The target is a protein with a phage tail assembly chaperone-like domain. The site for its binder, a helical miniprotein of 69 residues, spans a stretch of beta strand and the helices beside it.

Target sequence: MFASKSTRGFYDAEIHGVSLIPDDAIEISAEYHAELLAGESEGKIITWRDDGLPVLVDPPPPSDEVLAAVERAWRDQRLSETDGVVARHRDEQEEGSEATLAARQYSELQAYRRALRNWPESGEFPLIDHRPAAPPWLAEQTQ

Starting binder sequence: SRYSEEDLRRIREEFARYYNGELSEPEVRRLFRYSRRAAREDAEAGEYVRKLVLLMPSPLRRMYREVAQ

Co-folded model of the target and the binder:
Amino acid sequence: MFASKSTRGFYDAEIHGVSLIPDDAIEISAEYHAELLAGESEGKIITWRDDGLPVLVDPPPPSDEVLAAVERAWRDQRLSETDGVVARHRDEQEEGSEATLAARQYSELQAYRRALRNWPESGEFPLIDHRPAAPPWLAEQTQ
Amino acid sequence: SRYSEEDLRRIREEFARYYNGELSEPEVRRLFRYSRRAAREDAEAGEYVRKLVLLMPSPLRRMYREVAQ
């Protein structure tokens, strides 16, 4: 089969016909092509050398802007998932009803949500290993 | 199989038109949608379409995965 730098694509004479194979194409084995695709599925990037050979490289690290956007989206999702729990607790208190959360649990939830709201201003932002930690009991309340 | 050799030849010919820049983006999306449906419904068609998609440039392989979602 063939690889073409000019199109960044791969070609098989049986599938495409010889007339569709670009003039700059070089022959590669089917095994080499499979290695390129496997590496790509693992997060590597296929790049073309000046001689036309496609090779795997590690992707560049995400920009600070991309990392910040990912962390803001993560934070917003965590707040969204807990909005109902907060609303229920406030309704129960206004009505004098039996609370679903203990007072300590609600305090922990509010501290977590405050840490989430402040995450972008944290000195650790956007480092994923430093995300605010959810209270352990919270998974049972957001189902 | 639901897909004949003629059906697979037509899919190949549409991919050739794509490689020649003869298809608009909506036409490419329609081709990919049809091809993914064929791949789900017939194992032989699925193998053939998979071979075509694996030969594409990376941006188009990503588009193919996306149009059926």
């Amino acid at each position: 089969m063939f690889a073409s730098k000019s199109t960044r694509g791969f070609y098989d004479a049986e599938i495409h016909g010889v007339s569709l194979i670009p003039d700059d194409a070089i022959e590669i084995s089917a095994e080499y092509h499979a290695e390129l695709l496997a590496g790509e599925s693992e997060g590597k990037i296929i790049t073309w050398r000046d001689d036309g050979l496609p090779v795997l490289v590690d992707p560049p690290p995400p920009s600070d802007e991309v990392l910040a956007a990912v962390e803001r989206a993560w934070r917003d999702q965590r707040l969204s998932e807990t909005d109902g729990v907060v609303a229920r607790h406030r309704d129960e208190q206004e009505e004098g009803s039996e609370a679903t959360l203990a007072a300590r649990q609600y305090s922990e939830l509010q501290a977590y949500r405050r840490a989430l709201r402040n995450w972008p201003e944290s000195g650790e932002f956007p480092l994923i290993d430093h995300r605010p930690a959810a209270p352990p009991w919270l998974a049972e309340q957001t189902q | 199989s639901r897909y004949s050799e003629e059906d697979l030849r037509r899919i190949r010919e549409e991919f050739a038109r794509y490689y020649n820049g003869e298809l608009s983006e909506p036409e490419v999306r329609r081709l990919f949608r049809y091809s993914r449906r064929a791949a789900r419904e017939d194992a032989e068609a699925g193998e053939y379409v998979r071979k075509l998609v694996l030969l594409m440039p990376s941006p188009l392989r990503r588009m193919y995965r996306e149009v059926a979602q």

All structures and binding outcomes described here were computed, and none was measured.

In the starting model, binder Leu55 made a backbone-to-backbone hydrogen bond with target Phe10 and nestled against Phe10, Ile15 and His16. Binder Leu54 hydrogen-bonded through its backbone to target His33 and leaned on Leu37, while binder Pro57 lay against target Arg8 and Gly9. Target Glu40 took a hydrogen bond from binder Ser58 and formed a salt bridge with binder Arg61. From the binder's first helix, Tyr19 reached target His16.

## Trial 1: Y19M and R36V

The first trial replaced binder Tyr19, which rested on target His16, and Arg36, which had no lasting target contact from its place in helix 2. Following these swaps, the target was predicted to be bound better than by the starting design, and the variant became the current lead.

Met19 settled against target Tyr11, binder Arg61 gained contact with target Leu37, and Val36 stayed off the interface. Flexible methionine may fit beside the Tyr11 ring more easily than tyrosine, though either swap could have contributed.

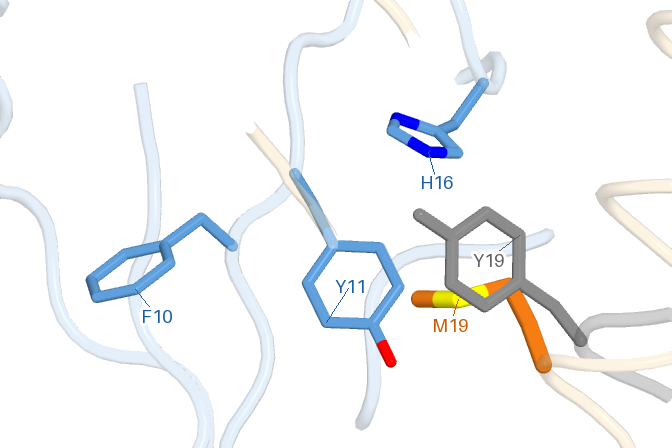
Y19M beside target Phe10, Tyr11 and His16, with the old side chain in gray, the new one in orange and target residues in blue. These views use one predicted model apiece and draw its polar contacts as dashes; the text goes by what most predictions agree on, which may be fewer bonds.

## Trial 2: M19Y and V28K

Binder Met19, lying against target Tyr11, went back to tyrosine, and Val28, off the interface in helix 2, became lysine. The bottom line on this pair was poorer predicted binding, so the current lead stayed.

Tyr19 touched both Tyr11 and His16 on the target, but binder Arg61 lost its contact with target Leu37. Lys28 found no steady partner. This fitted a preference for methionine at position 19, although a cost from V28K could not be excluded.

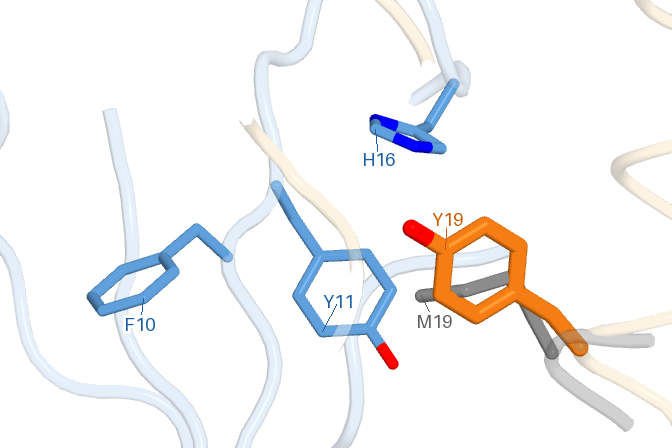
M19Y with target Phe10, Tyr11 and His16.

## Trial 3: Y18A and Y34E

Neither binder Tyr18 in helix 1 nor Tyr34 in helix 2 had a stable contact with the target. Under swaps to alanine and glutamate, the computed affinity moved sharply upward, and this variant became the current lead.

The new residues did not engage the target either, so contacts did not explain the gain. One or both swaps may have helped the binder's own helices settle into a suitable shape.

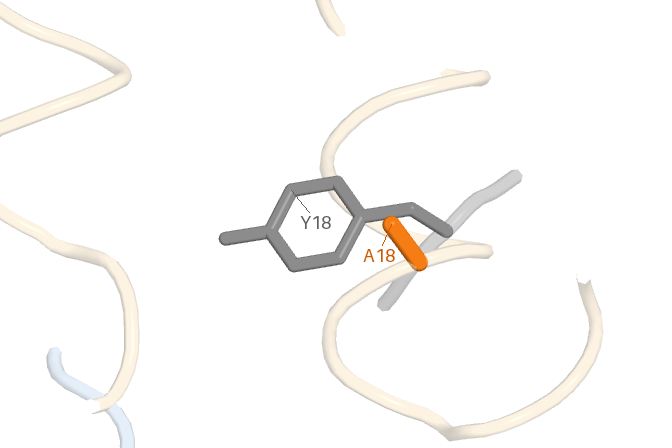
Y18A, with no target residue near enough to be drawn.

## Trial 4: R12M and N20T

Both swaps fell in binder helix 1. Arg12 lay against target Ile15 and hydrogen-bonded to its backbone, while Asn20 only grazed target Thr7 and Tyr11. Following the swaps, the target was expected to be bound better than by the current lead, and both were carried forward.

Met12 gave up the hydrogen bond and rested on target His16 and Leu20, while Thr20 kept the same faint contacts. Nonpolar packing at position 12 seemed the likelier source of the gain, but it was not tested alone.

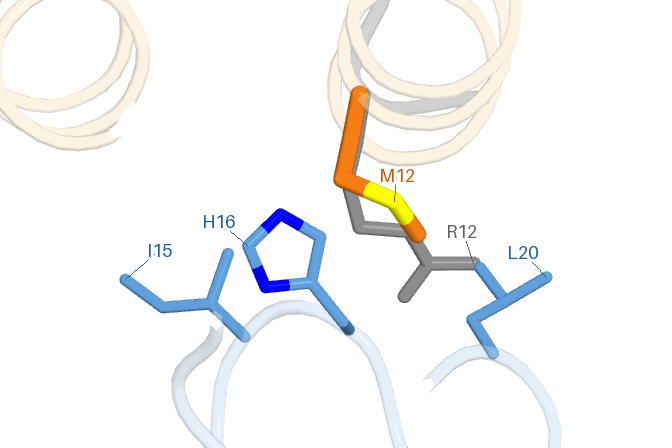
R12M with target Ile15, His16 and Leu20.

## Trial 5: M12F and K51T

Binder Met12, seated on target His16 and Leu20, became phenylalanine, and Lys51 in helix 3, which brushed target Ile15, became threonine. The bottom line was weaker modelled binding, and neither swap was kept.

Phe12 reached target Ile15 as well as His16 and Leu20, and Thr51 still only brushed Ile15. Despite its wider reach, a rigid ring may suit this patch less well than a pliable chain. Threonine, a modest helix former, could also have carried a cost.

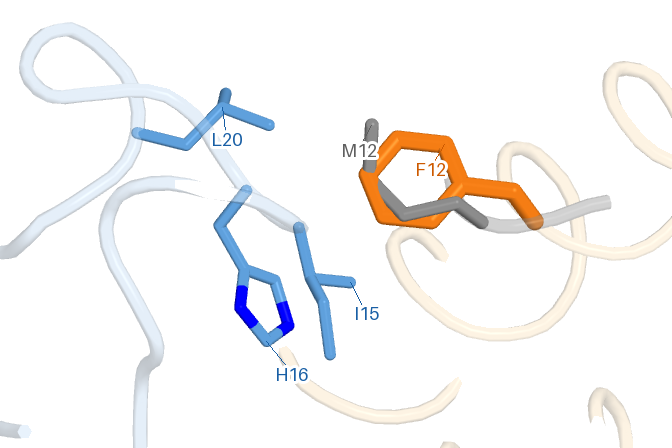
M12F with target Ile15, His16 and Leu20.

## Trial 6: M19L and R61E

This trial changed binder Met19, the partner of target Tyr11, and Arg61 in helix 4, which lay on target Leu37 and paired with Glu40. Under these swaps, predicted affinity fell steeply, and the current lead stood.

The variant could not be placed reliably on the target, so its contacts were unknown. A plausible cause was the charge reversal, which would put a negative side chain opposite target Glu40, though M19L may have contributed.

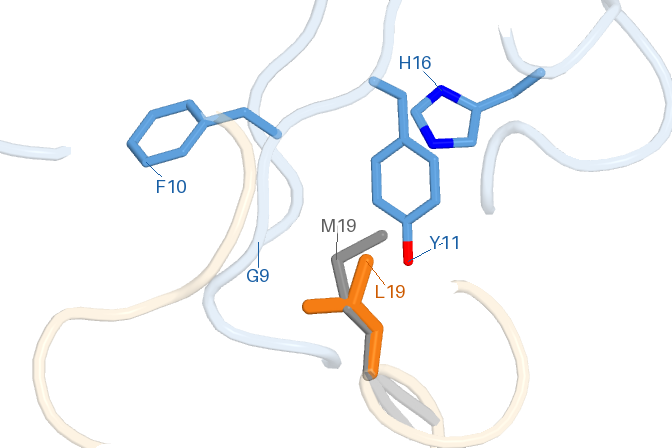
M19L, with the variant laid onto the earlier design's pose, near target Gly9, Phe10, Tyr11 and His16.

## Trial 7: Y48L and M56L

Leucine replaced both binder Tyr48, which skimmed target Ile15 from helix 3, and Met56, which skimmed target Phe10 from the following loop. After these swaps, the target was predicted to be bound about as well as by the current lead, which was retained.

Each leucine kept its predecessor's slight contact, and binder Lys51 now rested on target Ile15. Both positions were probably too peripheral for these changes to matter much.

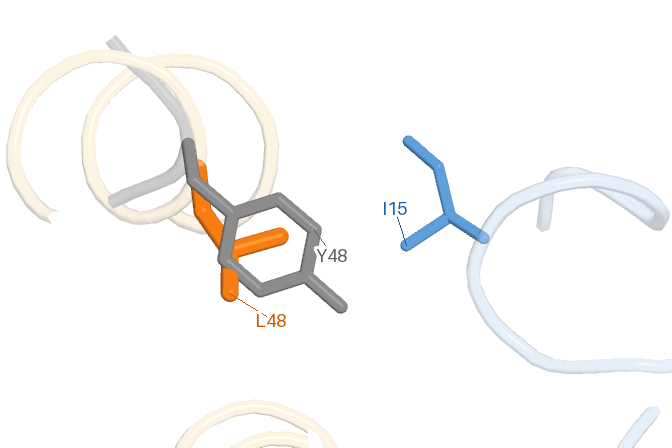
Y48L beside target Ile15.

## Trial 8: T20R and Y48L

Binder Thr20, in light contact with target Thr7 and Tyr11, became arginine, and Tyr48, at the edge of target Ile15, again became leucine. The bottom line was essentially unchanged predicted binding, and the swaps were set aside.

Arg20 only grazed target Thr7 and Leu20, and Leu48 still skimmed Ile15. Binder Lys51 again settled on Ile15, suggesting that Y48L allowed this contact, though with no evident benefit.

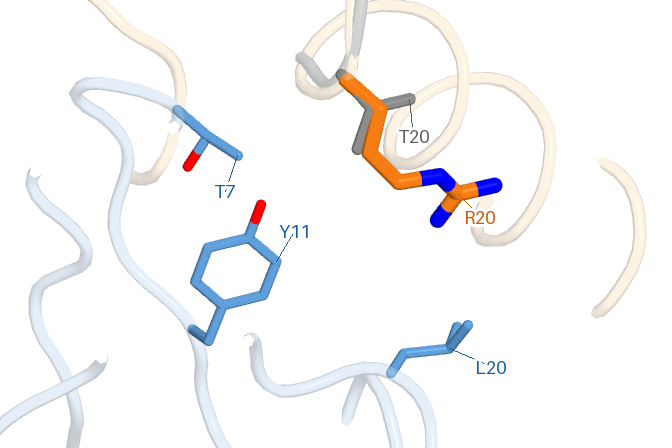
T20R with target Thr7, Tyr11 and Leu20.

## Trial 9: V49I and M56L

Binder Val49 in helix 3 had no regular target partner, and Met56 made only glancing contact with target Phe10. Under swaps to isoleucine and leucine, computed affinity hardly moved, and the current lead remained.

Ile49 stayed off the interface and Leu56 stayed at its margin. Both swaps preserved hydrophobic character, which may be why they were tolerated.

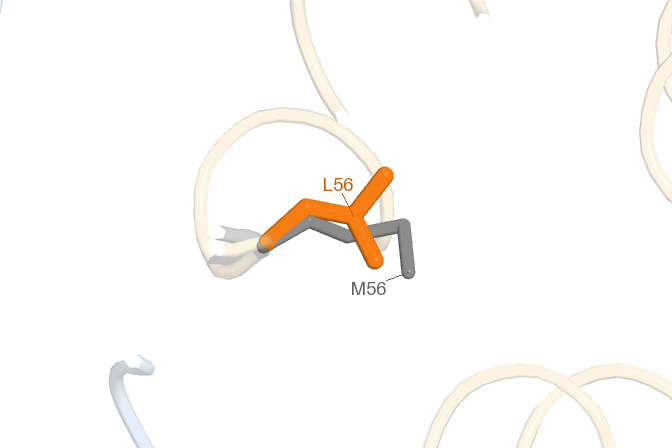
M56L, with no target residue close enough to show.

## Trial 10: L55V and R61L

Binder Leu55 in helix 3 sat against target Phe10 and His16, its backbone bonded to that of Phe10. It became valine, while Arg61, the partner of target Leu37 and Glu40, became leucine. Following these swaps, the target was expected to be bound far worse than by the current lead, and both were dropped.

No dependable bound structure emerged. Leucine cannot form a salt bridge, and the shorter, branched valine might not fill the space left by Leu55. Either could account for the loss.

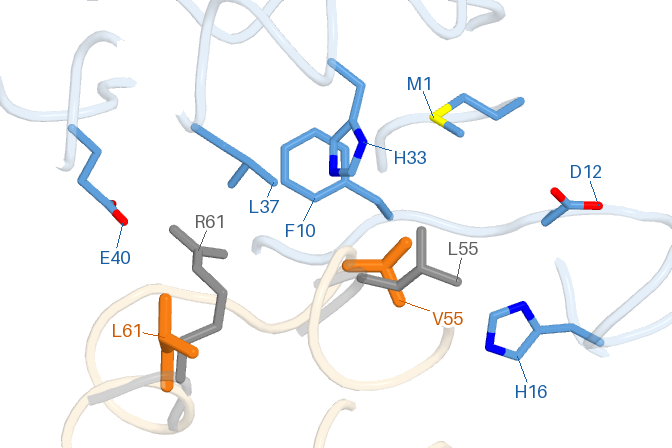
L55V and R61L, laid onto the earlier design's pose, among target residues including Phe10, His16, Leu37 and Glu40.

## Trial 11: L55R and R61S

Here arginine replaced binder Leu55, against target Phe10 and His16, and serine replaced Arg61, against target Leu37 and Glu40. The bottom line was much poorer predicted binding, leaving the current lead in place.

The binder's position on the target was again uncertain. Arginine would bring a charge into a largely nonpolar contact, and serine is short and uncharged, so both sites may have suffered.

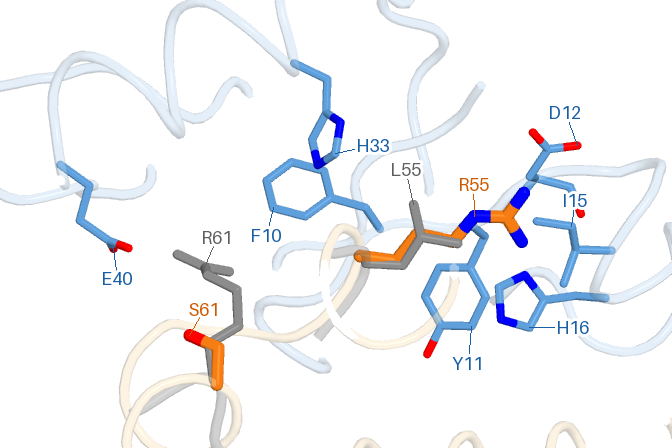
L55R and R61S, laid onto the earlier design's pose, with target residues including Phe10, Ile15, His16 and Glu40.

## Trial 12: L52E and P57I

Binder Leu52 in helix 3, which just reached target Ile15, became glutamate. Pro57, lying on target Arg8 and Gly9 from the binder's loop, became isoleucine. Under this pair, modelled affinity dropped a long way, and neither swap was kept.

There was no trustworthy complex to inspect. Losing proline may have loosened the loop where it met the target's strand, or a charge at position 52 may have disturbed the binder's own packing.

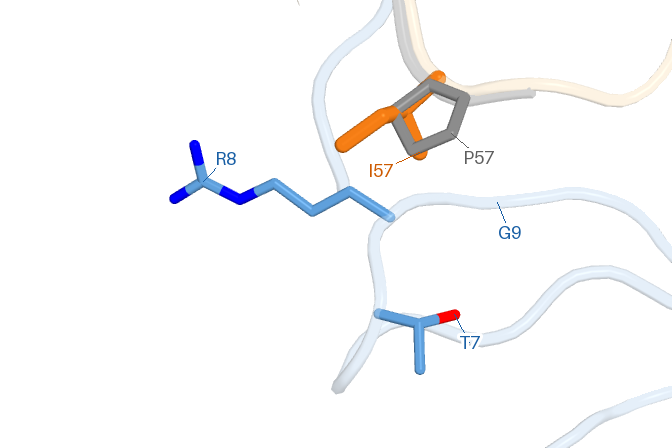
P57I beside target Thr7, Arg8 and Gly9.

## Trial 13: L54Y and R61K

Binder Leu54 in helix 3, which touched target Leu37 and bonded through its backbone to His33, became tyrosine. Arg61, on target Leu37 and Glu40, became lysine. Following these swaps, the target was predicted to be bound worse than by the current lead, which stayed.

Tyr54 lay against His33 and Leu37 without the hydrogen bond. Lys61 lost the salt bridge and scarcely reached Leu37. New contacts from binder Met19 to target His16 and binder Lys51 to target Ile15 did not compensate. Positive charge alone may not replace arginine's reach and shape, though the bulky tyrosine could also have shifted the fit.

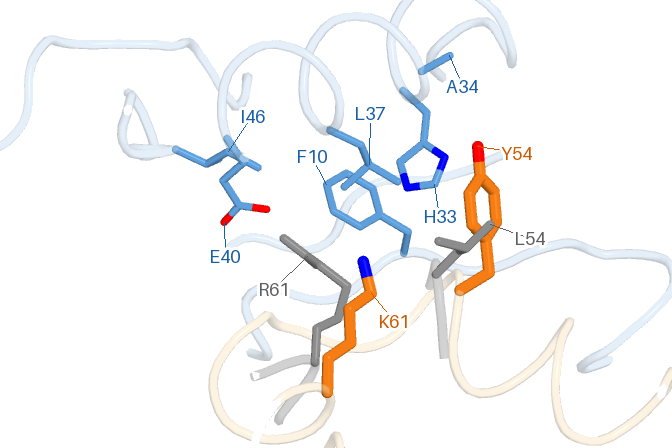
L54Y and R61K with target residues including His33, Leu37 and Glu40.

## Trial 14: L55F and R61E

Phenylalanine took the place of binder Leu55 on target Phe10 and His16, and glutamate took that of Arg61 beside target Leu37 and Glu40. The bottom line was far weaker computed binding, so the current lead held.

No bound arrangement was convincing. Repulsion from target Glu40 was again a reasonable suspect, which left the effect of the larger ring at position 55 unresolved.

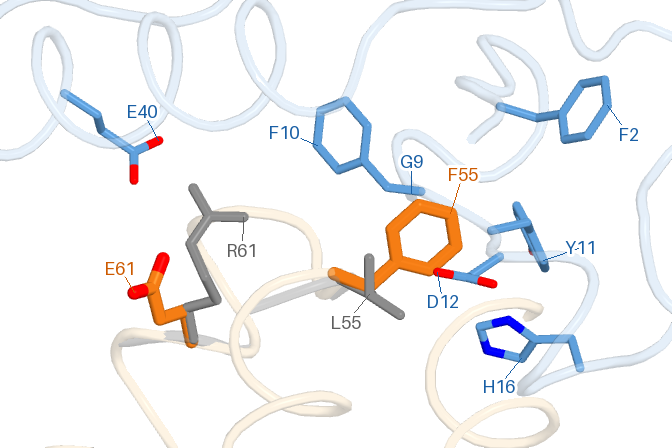
L55F and R61E, laid onto the earlier design's pose, near target residues including Phe10, His16 and Glu40.

## Trial 15: S35T and L54P

Binder Ser35, off the interface in helix 2, became threonine, and Leu54, the partner of target His33 and Leu37, became proline. Under these swaps, predicted affinity stayed about level, and the current lead was kept.

Thr35 made no lasting contact. Pro54 lost touch with Leu37 but preserved the backbone hydrogen bond to His33. Since the tyrosine variant had lost that bond, the backbone may matter more here than side-chain packing.

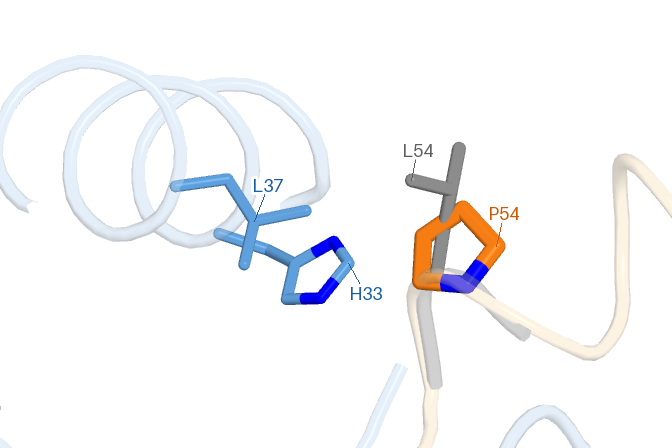
L54P with target His33 and Leu37.

## Trial 16: M12R and M19Y

Binder Met12, on target His16 and Leu20, and Met19, on target Tyr11, both returned to their starting identities. Following these swaps, the target was expected to be bound far worse than by the current lead, and the methionines were retained.

Arg12 again lay on target Ile15 and bonded to its backbone. Tyr19 met target Tyr11 and hydrogen-bonded to the backbone of Phe10, while binder Leu55 gained contact with target Met1. The added hydrogen bonds may not have repaid the cost of taking polar groups out of water and losing the methionines' fit.

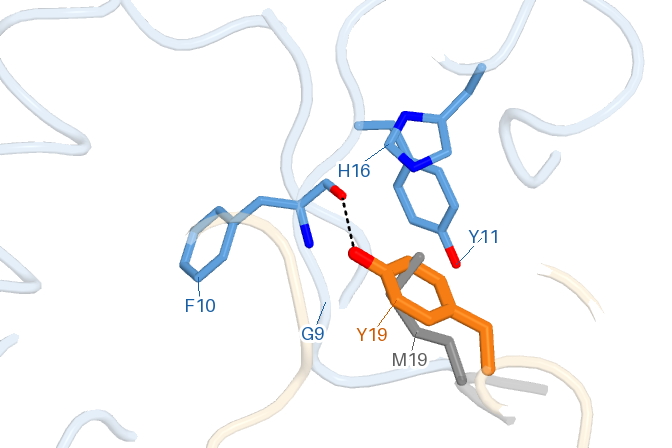
M19Y with target Gly9, Phe10, Tyr11 and His16.

## What the predictions favor

The best design overall came from trial 4. It carried R12M, Y18A, Y19M, N20T, Y34E and R36V, had a confidently modelled interface, and was predicted to bind far better than the start.

Final binder sequence: SRYSEEDLRRIMEEFARAMTGELSEPEVRRLFRESVRAAREDAEAGEYVRKLVLLMPSPLRRMYREVAQ

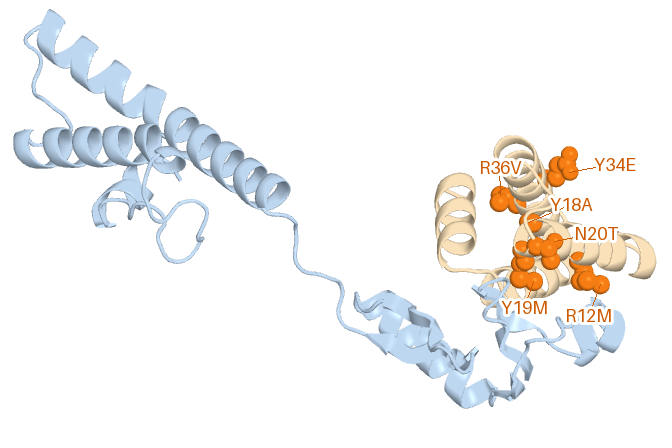
The whole final complex, with the target in pale blue, the binder in pale orange and side chains that differ from the start as orange spheres.

The predictions favor an interface carried by binder positions 54 to 61. That means leucine at 55 against target Phe10 and His16, proline at 57 over Arg8 and Gly9, and serine at 58 with arginine at 61 facing Glu40. Position 54 appears to need its backbone bond to target His33 more than its leucine. Arg61 has the most repeated support, although it was never changed alone. Leu55 changed only alongside it, Pro57 only alongside Leu52, and Ser58 was never varied.

On binder helix 1, the predictions favor flexible, nonpolar methionines at 12, against target His16 and Leu20, and at 19, against Tyr11. Away from the interface, they also favor binder Ala18 and Glu34 as a pair. They argue against replacing Arg61, particularly with an acidic or neutral residue, against disturbing Leu55 or the Leu52 and Pro57 pair, and against trading the methionines for aromatic or charged side chains simply to add contacts.